Client: The target is the HTH asnC-type domain-containing protein: MDLIDREILHLLQEDSTRSARELGAEVGLTPTPCWRRVQNLRREGIIQREVAILDPMRLSLGINALVQIRTNDHSAAWLEDFTAAIEEFPEIVEALRTSGEIDYMLRVVVPDIRAYDDFYKRLIERVALYDVRTIFEMEELKRTTSLPLDYATFQSA

The starting minibinder is: GIEGIIERLRRYIEKNRDRYSEEQLMWLEILLFQLEQIDERFKRTGDLEERRKEISELFDSYDRPFRGEPRKFAIIRELRRELEKLFKEEEQ

This is the structural model for those sequences.
């Protein structure tokens, strides 16, 4: 992995519709060697997948909530059940196990507070949770899928 | 407790929906939901200090959605005053 690969990844994180010709022009390569570098990054799994980024407000998905979960049950059975529940709810777009007092953090996207309340009731009925606290996003100050590549060290292919 | 204040806000939202933008209305409905959640936690825990803290922090966040519209913000100020009165009564 070298500086050319880093720049290719930077450009692709900005706009993945760039052709090998366009990328090559930016990094000083002709299309074939540029395309080969991109395919190598895909083969190694550095580029996982390419997806469209959607605007939830234009889709009338007006609620973005962070759900803080604490559990009294640390058994493998509970974790298996909780993990299964996460997969069943398309409203849950992110789920993290965290250190500290909060055991899990979910990001939930729904149209409005009525839909959130319906989701919340289904969640607590589906899986035993000790304490669930919701933080609603009031303002989005920054949102990006771009990783800070200046810190990156790549495993050689 | 705070059930009377919750019911006052619920009725206010029902009677005044047309006076608020969709975004402002959403934040009023979120306020109602959060007060209900705080009340439910209090009924389970009995922790007066935690409830007071949660409500104070909740209301601290609410000036932004109504910036520059003091008539629309008045209900939030009134509810906060009623809650503060309740908290003083509970200290006795």

Consultant: All structures here are computed, and the binding outcomes are predicted from them rather than measured.

Client: Binder Arg64, in helix 3, forms a salt bridge with target Glu139. Is R64L neutral for binding?

Consultant: Yes, it's predicted neutral. Leucine makes no lasting contact, so the bridge seems dispensable. The starting design remains the baseline, which changes only when a mutant improves on it.

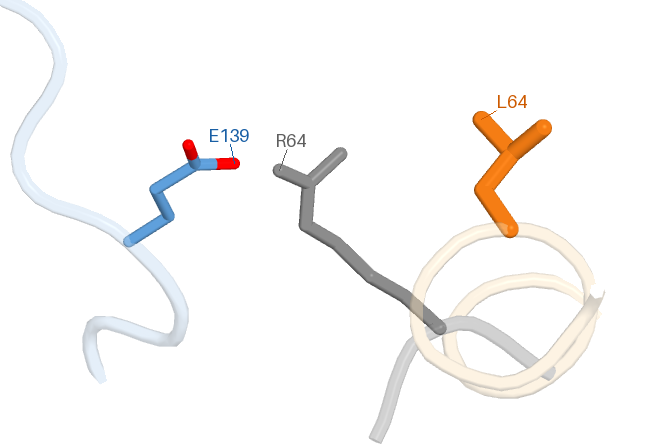
R64L near target Glu139, with the old side chain gray, the new orange and target residues blue. Only one of the repeated predictions is pictured each time, with dashes for its possible hydrogen bonds; the discussion ignores those that don't recur across predictions.

Client: In binder helix 2, Glu29 touches target Ile113, and Phe33 meets target Ile113, Tyr116, Asp117 and Phe136. In helix 3, Glu54 pairs with target Arg133. Verdict on E29W, F33L and E54A?

Consultant: Predicted to be strongly detrimental. No reliable bound arrangement emerges, so blame can't be assigned, though losing an aromatic ring and a salt bridge could both matter.

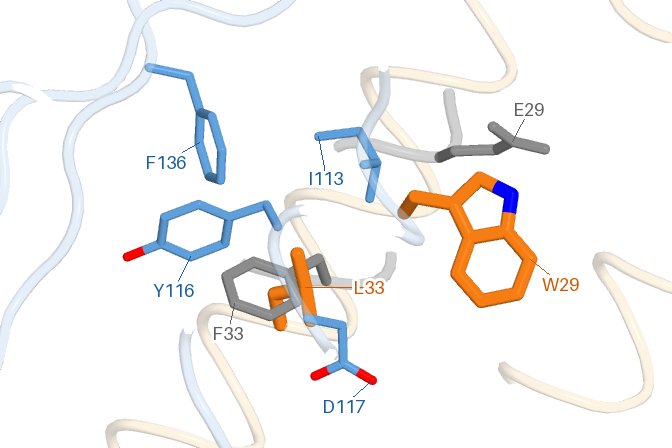
F33L and E29W with target Ile113, Tyr116, Asp117 and Phe136.

Client: Does F33W, replacing that same ring, weaken the interaction?

Consultant: No, the modelled interaction tightens. Tryptophan keeps the old contacts, reaches target Tyr120 and Thr134, and hydrogen-bonds to target Asp117. Its larger ring and NH probably suit this partly polar patch, outweighing contacts lost elsewhere. This becomes the baseline.

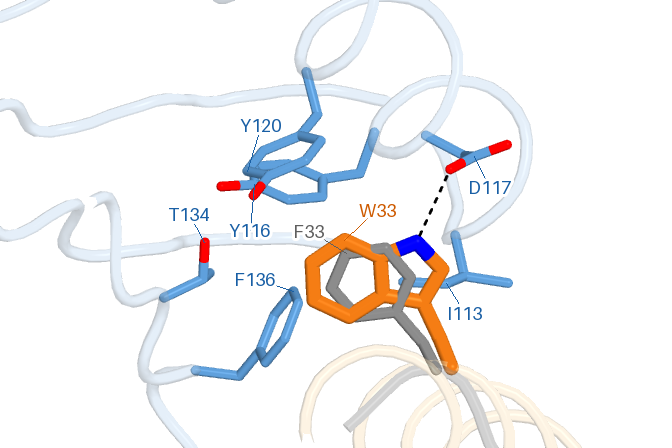
F33W with target Ile113, Tyr116, Asp117, Tyr120, Thr134 and Phe136.

Client: In binder helix 3, Glu50 and Asp60 currently lack stable contacts, and Ser61 grazes target Met138. Are E50D, D60N and S61A neutral together?

Consultant: No, they're predicted beneficial, and all carry forward. Asp50 pairs with target Arg133, Asn60 stays unengaged, and Ala61 still grazes. Binder Arg41, in helix 2, gains a salt bridge to target Asp131 and a hydrogen bond to the target's Val132 backbone. That network may explain the gain, but no edit is isolated.

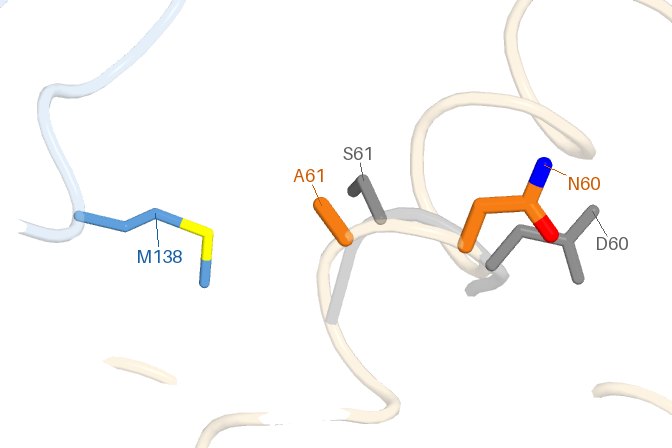
S61A and D60N, shown with target Met138.

Client: Besides those bonds, binder Arg41 leans against target Arg133, Glu54's partner. Binder Tyr62, in helix 3, rests on target Met138. Verdict on R41K, E54Q and Y62F?

Consultant: Strongly detrimental, as computed. Lys41 keeps the salt bridge but loses the backbone bond, Gln54 touches Arg133 without charge pairing, and Phe62 retains Met138. A thinner polar network is a plausible cause.

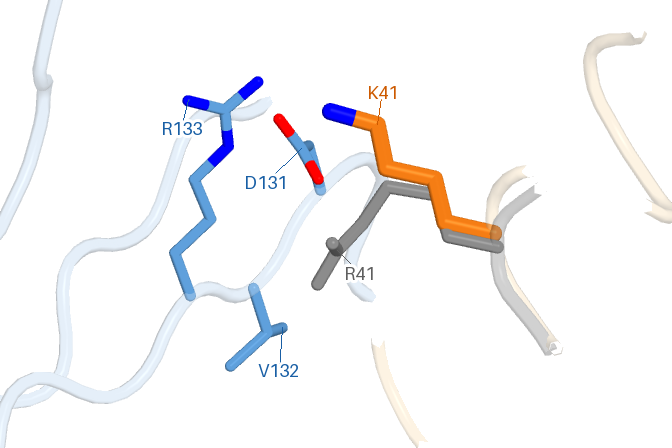
R41K with target Asp131, Val132 and Arg133.

Client: Binder Glu29 now only brushes target Ile113. Does E29N weaken the interaction?

Consultant: No, predicted binding is essentially unaffected. Asparagine brushes it too, suggesting this peripheral position needs no charge.

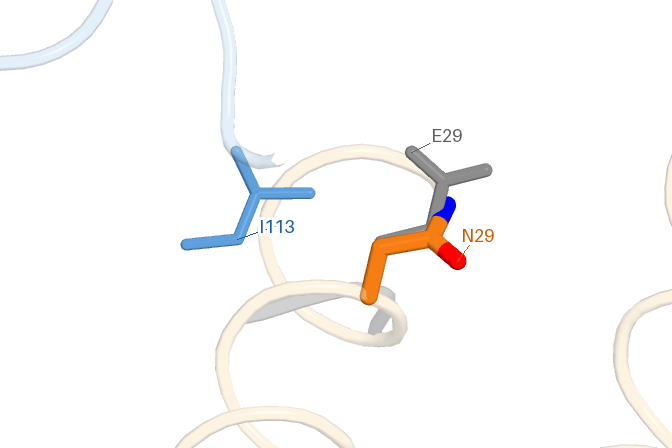
E29N beside target Ile113.

Client: Binder Arg41 and Glu54 hold the target's Asp131–Arg133 strand, and Pro65, in helix 3, touches target Met138. Are R41L, E54H and P65N neutral?

Consultant: No, they're predicted detrimental. Asn65 keeps its contact, but Leu41 only skims the strand and His54 meets Arg133 without a salt bridge. The lost charge pairs probably matter.

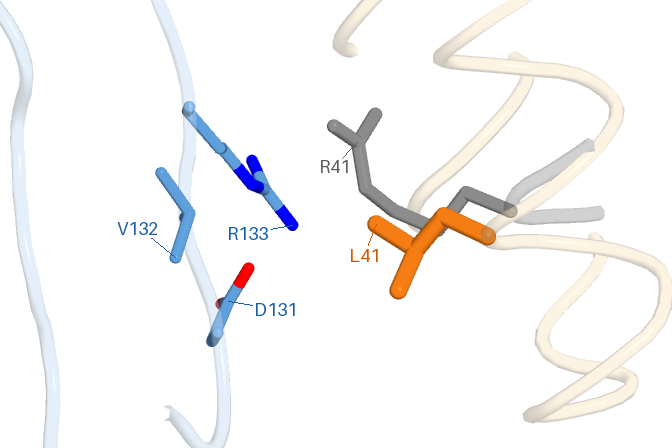
R41L with target Asp131, Val132 and Arg133.

Client: Binder Gln37, in helix 2, grazes target Tyr120, while Tyr62 and Pro65 contact target Met138. Verdict on Q37Y, Y62H and P65A?

Consultant: A large predicted loss. Tyr37 lies against Tyr120 and bonds to the target's Val132 backbone, which binder Arg41 releases. Ala65 keeps Met138, but His62 loses it. Either disruption could contribute.

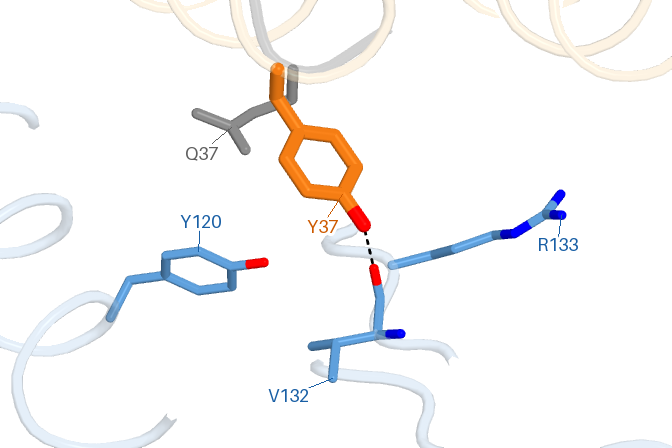
Q37Y with target Tyr120, Val132 and Arg133.

Client: Binder Glu29 brushes target Ile113, Trp33 covers the patch around target Asp117, and Pro65 touches target Met138. Do E29F, W33Y and P65N weaken the interaction?

Consultant: No, it's essentially unaffected in the prediction. Phe29 and Asn65 keep similar contacts. Tyr33 loses target Tyr120 and Thr134 but still bonds to Asp117, so an aromatic hydrogen-bond donor may be what counts.

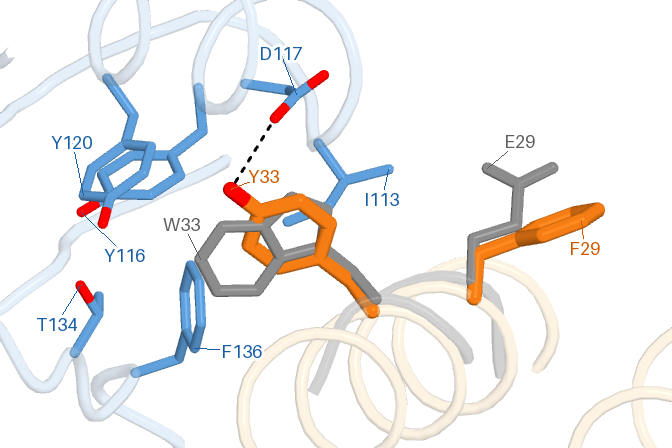
W33Y and E29F with target Ile113, Tyr116, Asp117, Tyr120, Thr134 and Phe136.

Client: Binder Met26, in helix 2, touches target Ile63, while Arg41 and Glu54 pair with target Asp131 and Arg133. Are M26I, R41K and E54Q neutral?

Consultant: No, they're predicted to be very detrimental. Ile26 adds target Gly62, but Lys41 and Gln54 disengage, and binder Asp50 loses its bridge. Preserving positive charge at 41 apparently can't sustain this network.

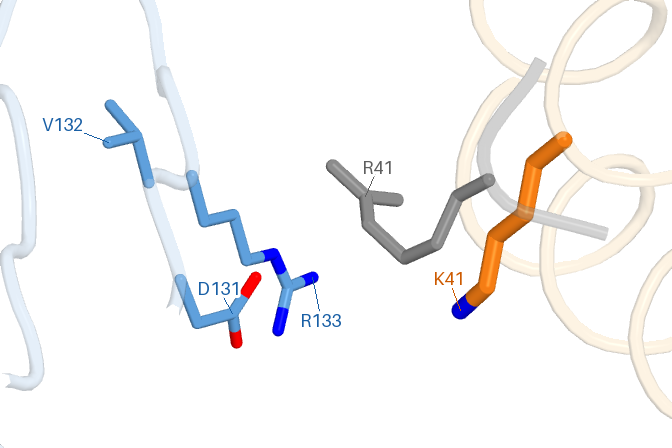
R41K beside target Asp131, Val132 and Arg133.

Client: Binder Tyr62 rests on target Met138. Verdict on Y62R alone?

Consultant: Strongly detrimental, by prediction. Arginine loses Met138, and binder Trp27 lets go of target Phe136 and Glu137. The ring likely gives methionine a nonpolar surface and supports neighboring packing.

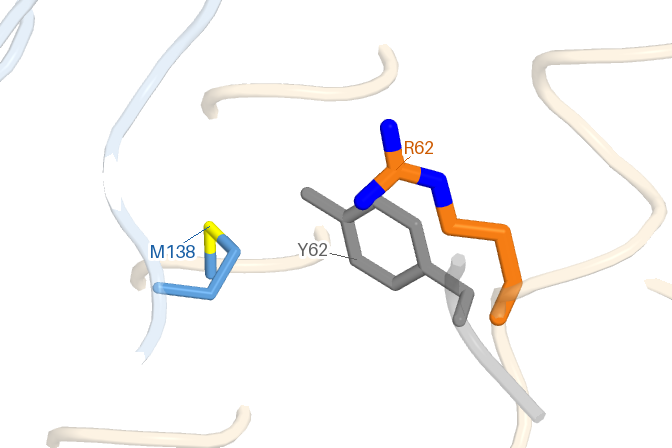
Y62R near target Met138.

Client: In binder helix 3, Lys53 and Ser56 make no lasting contact, and Pro65 touches target Met138. Do K53R, S56K and P65K weaken the interaction?

Consultant: No, it's predicted to tighten, making this the baseline. Lys65 keeps Met138, Lys56 stays unengaged, and Arg53 approaches like-charged target Arg133. These contacts don't explain the gain; removing proline might help the helix.

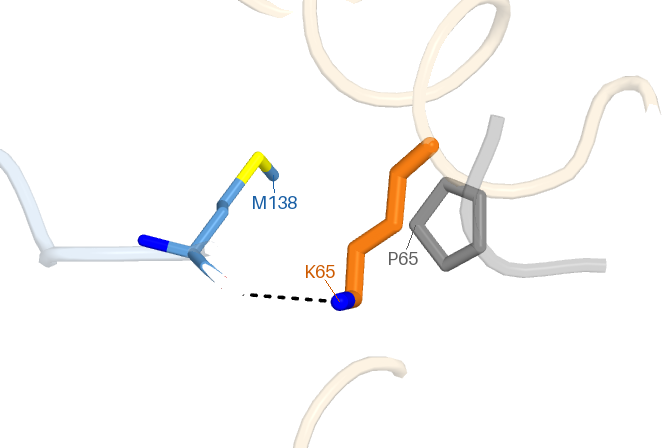
P65K beside target Met138.

Client: In binder helix 2, Glu29 brushes target Ile113, Gln34 touches target Phe136, and Arg41 bonds to target Asp131 and Val132. Are E29R, Q34F and R41H neutral?

Consultant: No, the computed effect is detrimental. Arg29 and Phe34 keep similar contacts, but His41 disengages and binder Asp50 loses target Arg133. Histidine is probably too short and too weakly charged.

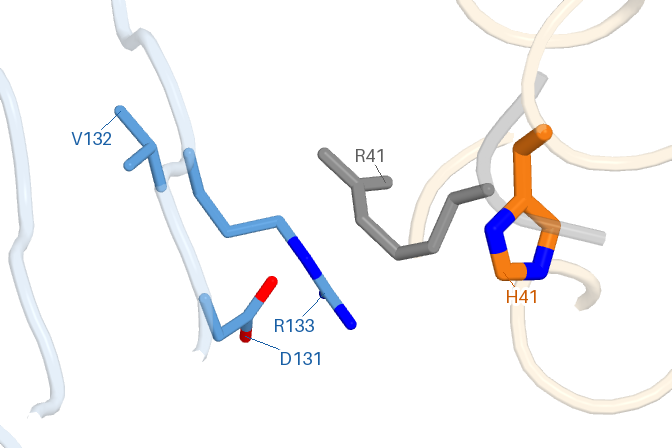
R41H with target Asp131, Val132 and Arg133.

Client: Binder Asp50 pairs with target Arg133, Lys65 touches target Met138, and Glu90, in helix 4, has no stable contact. Verdict on D50E, K65H and E90L?

Consultant: Predicted detrimental. Each position keeps its role, yet binder Arg41 loses target Asp131 and binder Ala61 loses Met138. The longer acid may disturb the network, though it isn't tested alone.

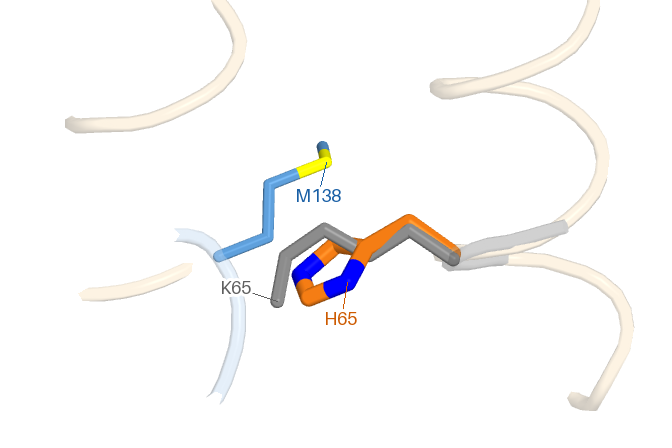
K65H beside target Met138.

Client: Binder Glu29 skims target Ile113, while Arg41 and Glu54 bridge to target Asp131 and Arg133. Do E29D, R41F and E54K weaken the interaction?

Consultant: Yes, greatly, as modelled. Asp29 still skims, Phe41 lies against target Tyr130 and Asp131, and Lys54 pairs with Asp131 near like-charged target Arg70. Binder Glu57 replaces Asp50 at Arg133. This rearranged network seems a poor substitute.

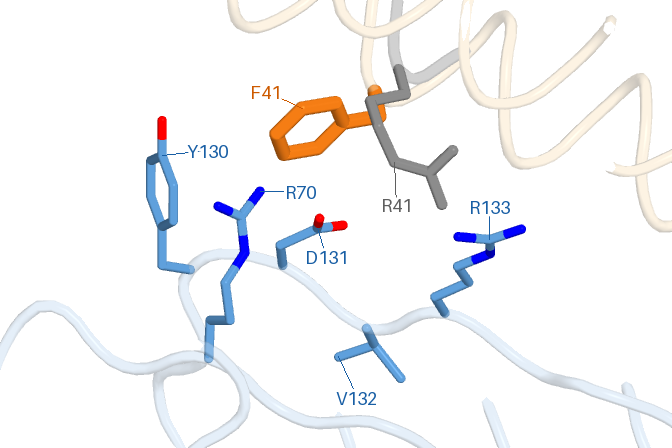
R41F with target Arg70, Tyr130, Asp131, Val132 and Arg133.

Client: In binder helix 2, Met26 grazes target Gly62 and Ile63, Trp27 covers target Phe136, Glu137 and Met138, and Arg41 holds the target's strand. Are M26L, W27I and R41Q neutral?

Consultant: No, the predicted loss is large. Leu26 just brushes Ile63, Ile27 just brushes Met138, and Gln41 detaches. Losing both broad ring packing and charge pairing likely hurts.

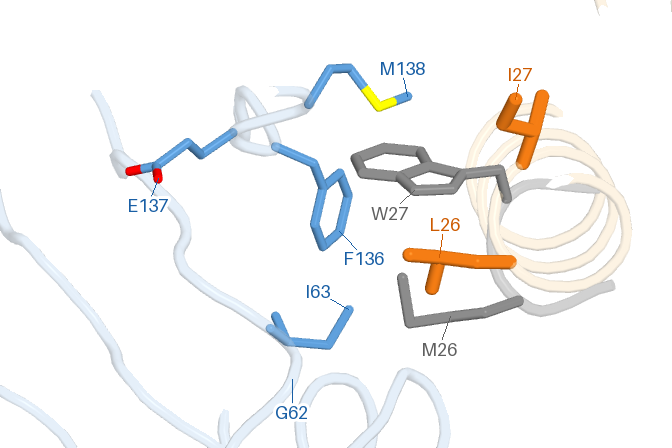
W27I and M26L with target Gly62, Ile63, Phe136, Glu137 and Met138.

Client: Binder Gln37 grazes target Tyr120. Verdict on Q37L?

Consultant: Predicted detrimental. Leucine sits more fully against Tyr120, and binder Gln34 regains a hydrogen bond to the target's Thr134 backbone, so the contacts don't explain the loss.

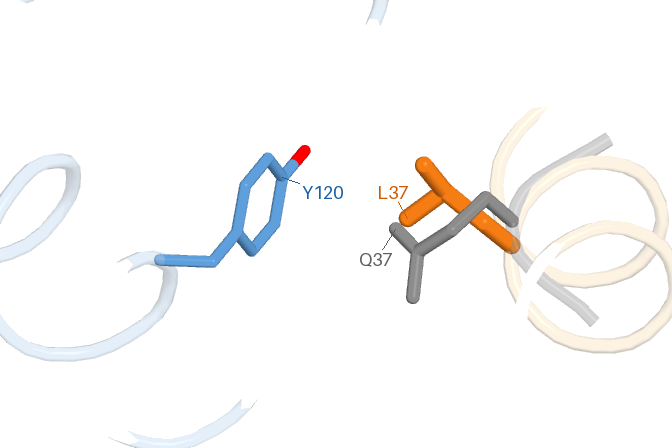
Q37L beside target Tyr120.

Client: Binder Ile30, in helix 2, nestles against target Ile63, Ile113 and Phe136. Arg41 bonds to target Asp131 and Val132, and Lys65 touches target Met138. Do I30G, R41H and K65R weaken the interaction?

Consultant: Yes, predicted binding weakens sharply. Gly30 keeps only faint contacts, His41 bonds to target Arg133 instead, and Arg65 retains Met138. Glycine probably leaves a cavity and loosens the helix, compounding the loss of Arg41.

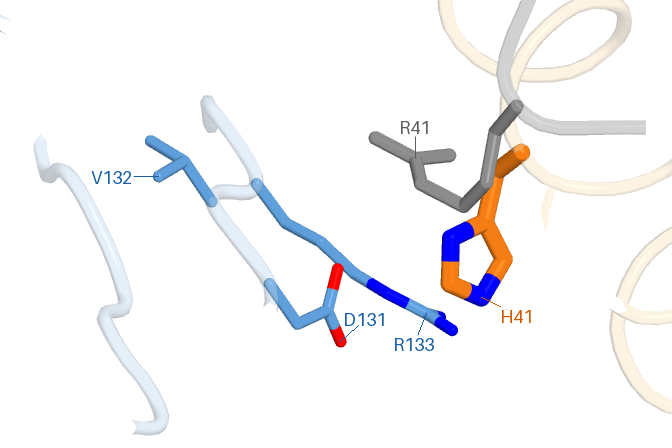
R41H near target Asp131, Val132 and Arg133.

Client: Which design comes out best?

Consultant: The one carrying F33W, E50D, K53R, S56K, D60N, S61A and P65K, with a confidently modelled interface and far better predicted binding than the start: GIEGIIERLRRYIEKNRDRYSEEQLMWLEILLWQLEQIDERFKRTGDLEDRRREIKELFNAYDRKFRGEPRKFAIIRELRRELEKLFKEEEQ

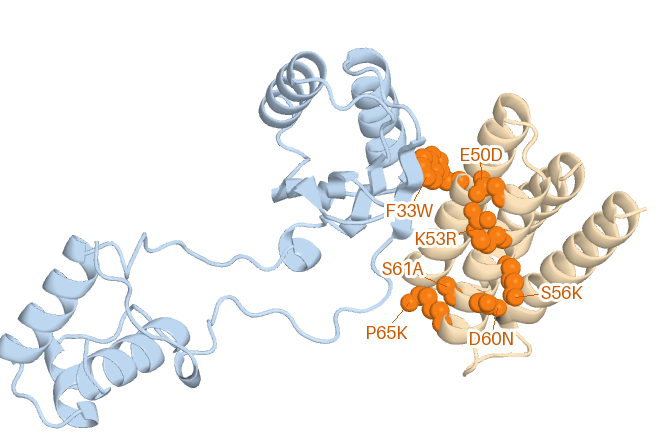
The final complex, with the target pale blue, the binder pale orange and changed side chains as orange spheres.

Client: What does this target want from a binder?

Consultant: The predictions favor nonpolar packing beside a charged network. Binder position 33 suits an aromatic that hydrogen-bonds to target Asp117: tryptophan, or possibly tyrosine. Binder Trp27, Ile30 and Tyr62 supply bulk against the surface formed by target Ile63, Ile113, Phe136 and Met138. Binder Arg41 holds target Asp131 and the Val132 backbone, while binder Asp50 and Glu54 pair with target Arg133. Binder positions 29 and 64 appear tolerant.

The predictions discourage arginine at binder position 62, and leucine at 37 despite its closer packing. They also argue against shrinking 27 or 30, replacing Arg41, or removing the acid at 54, though that evidence comes only from combined edits.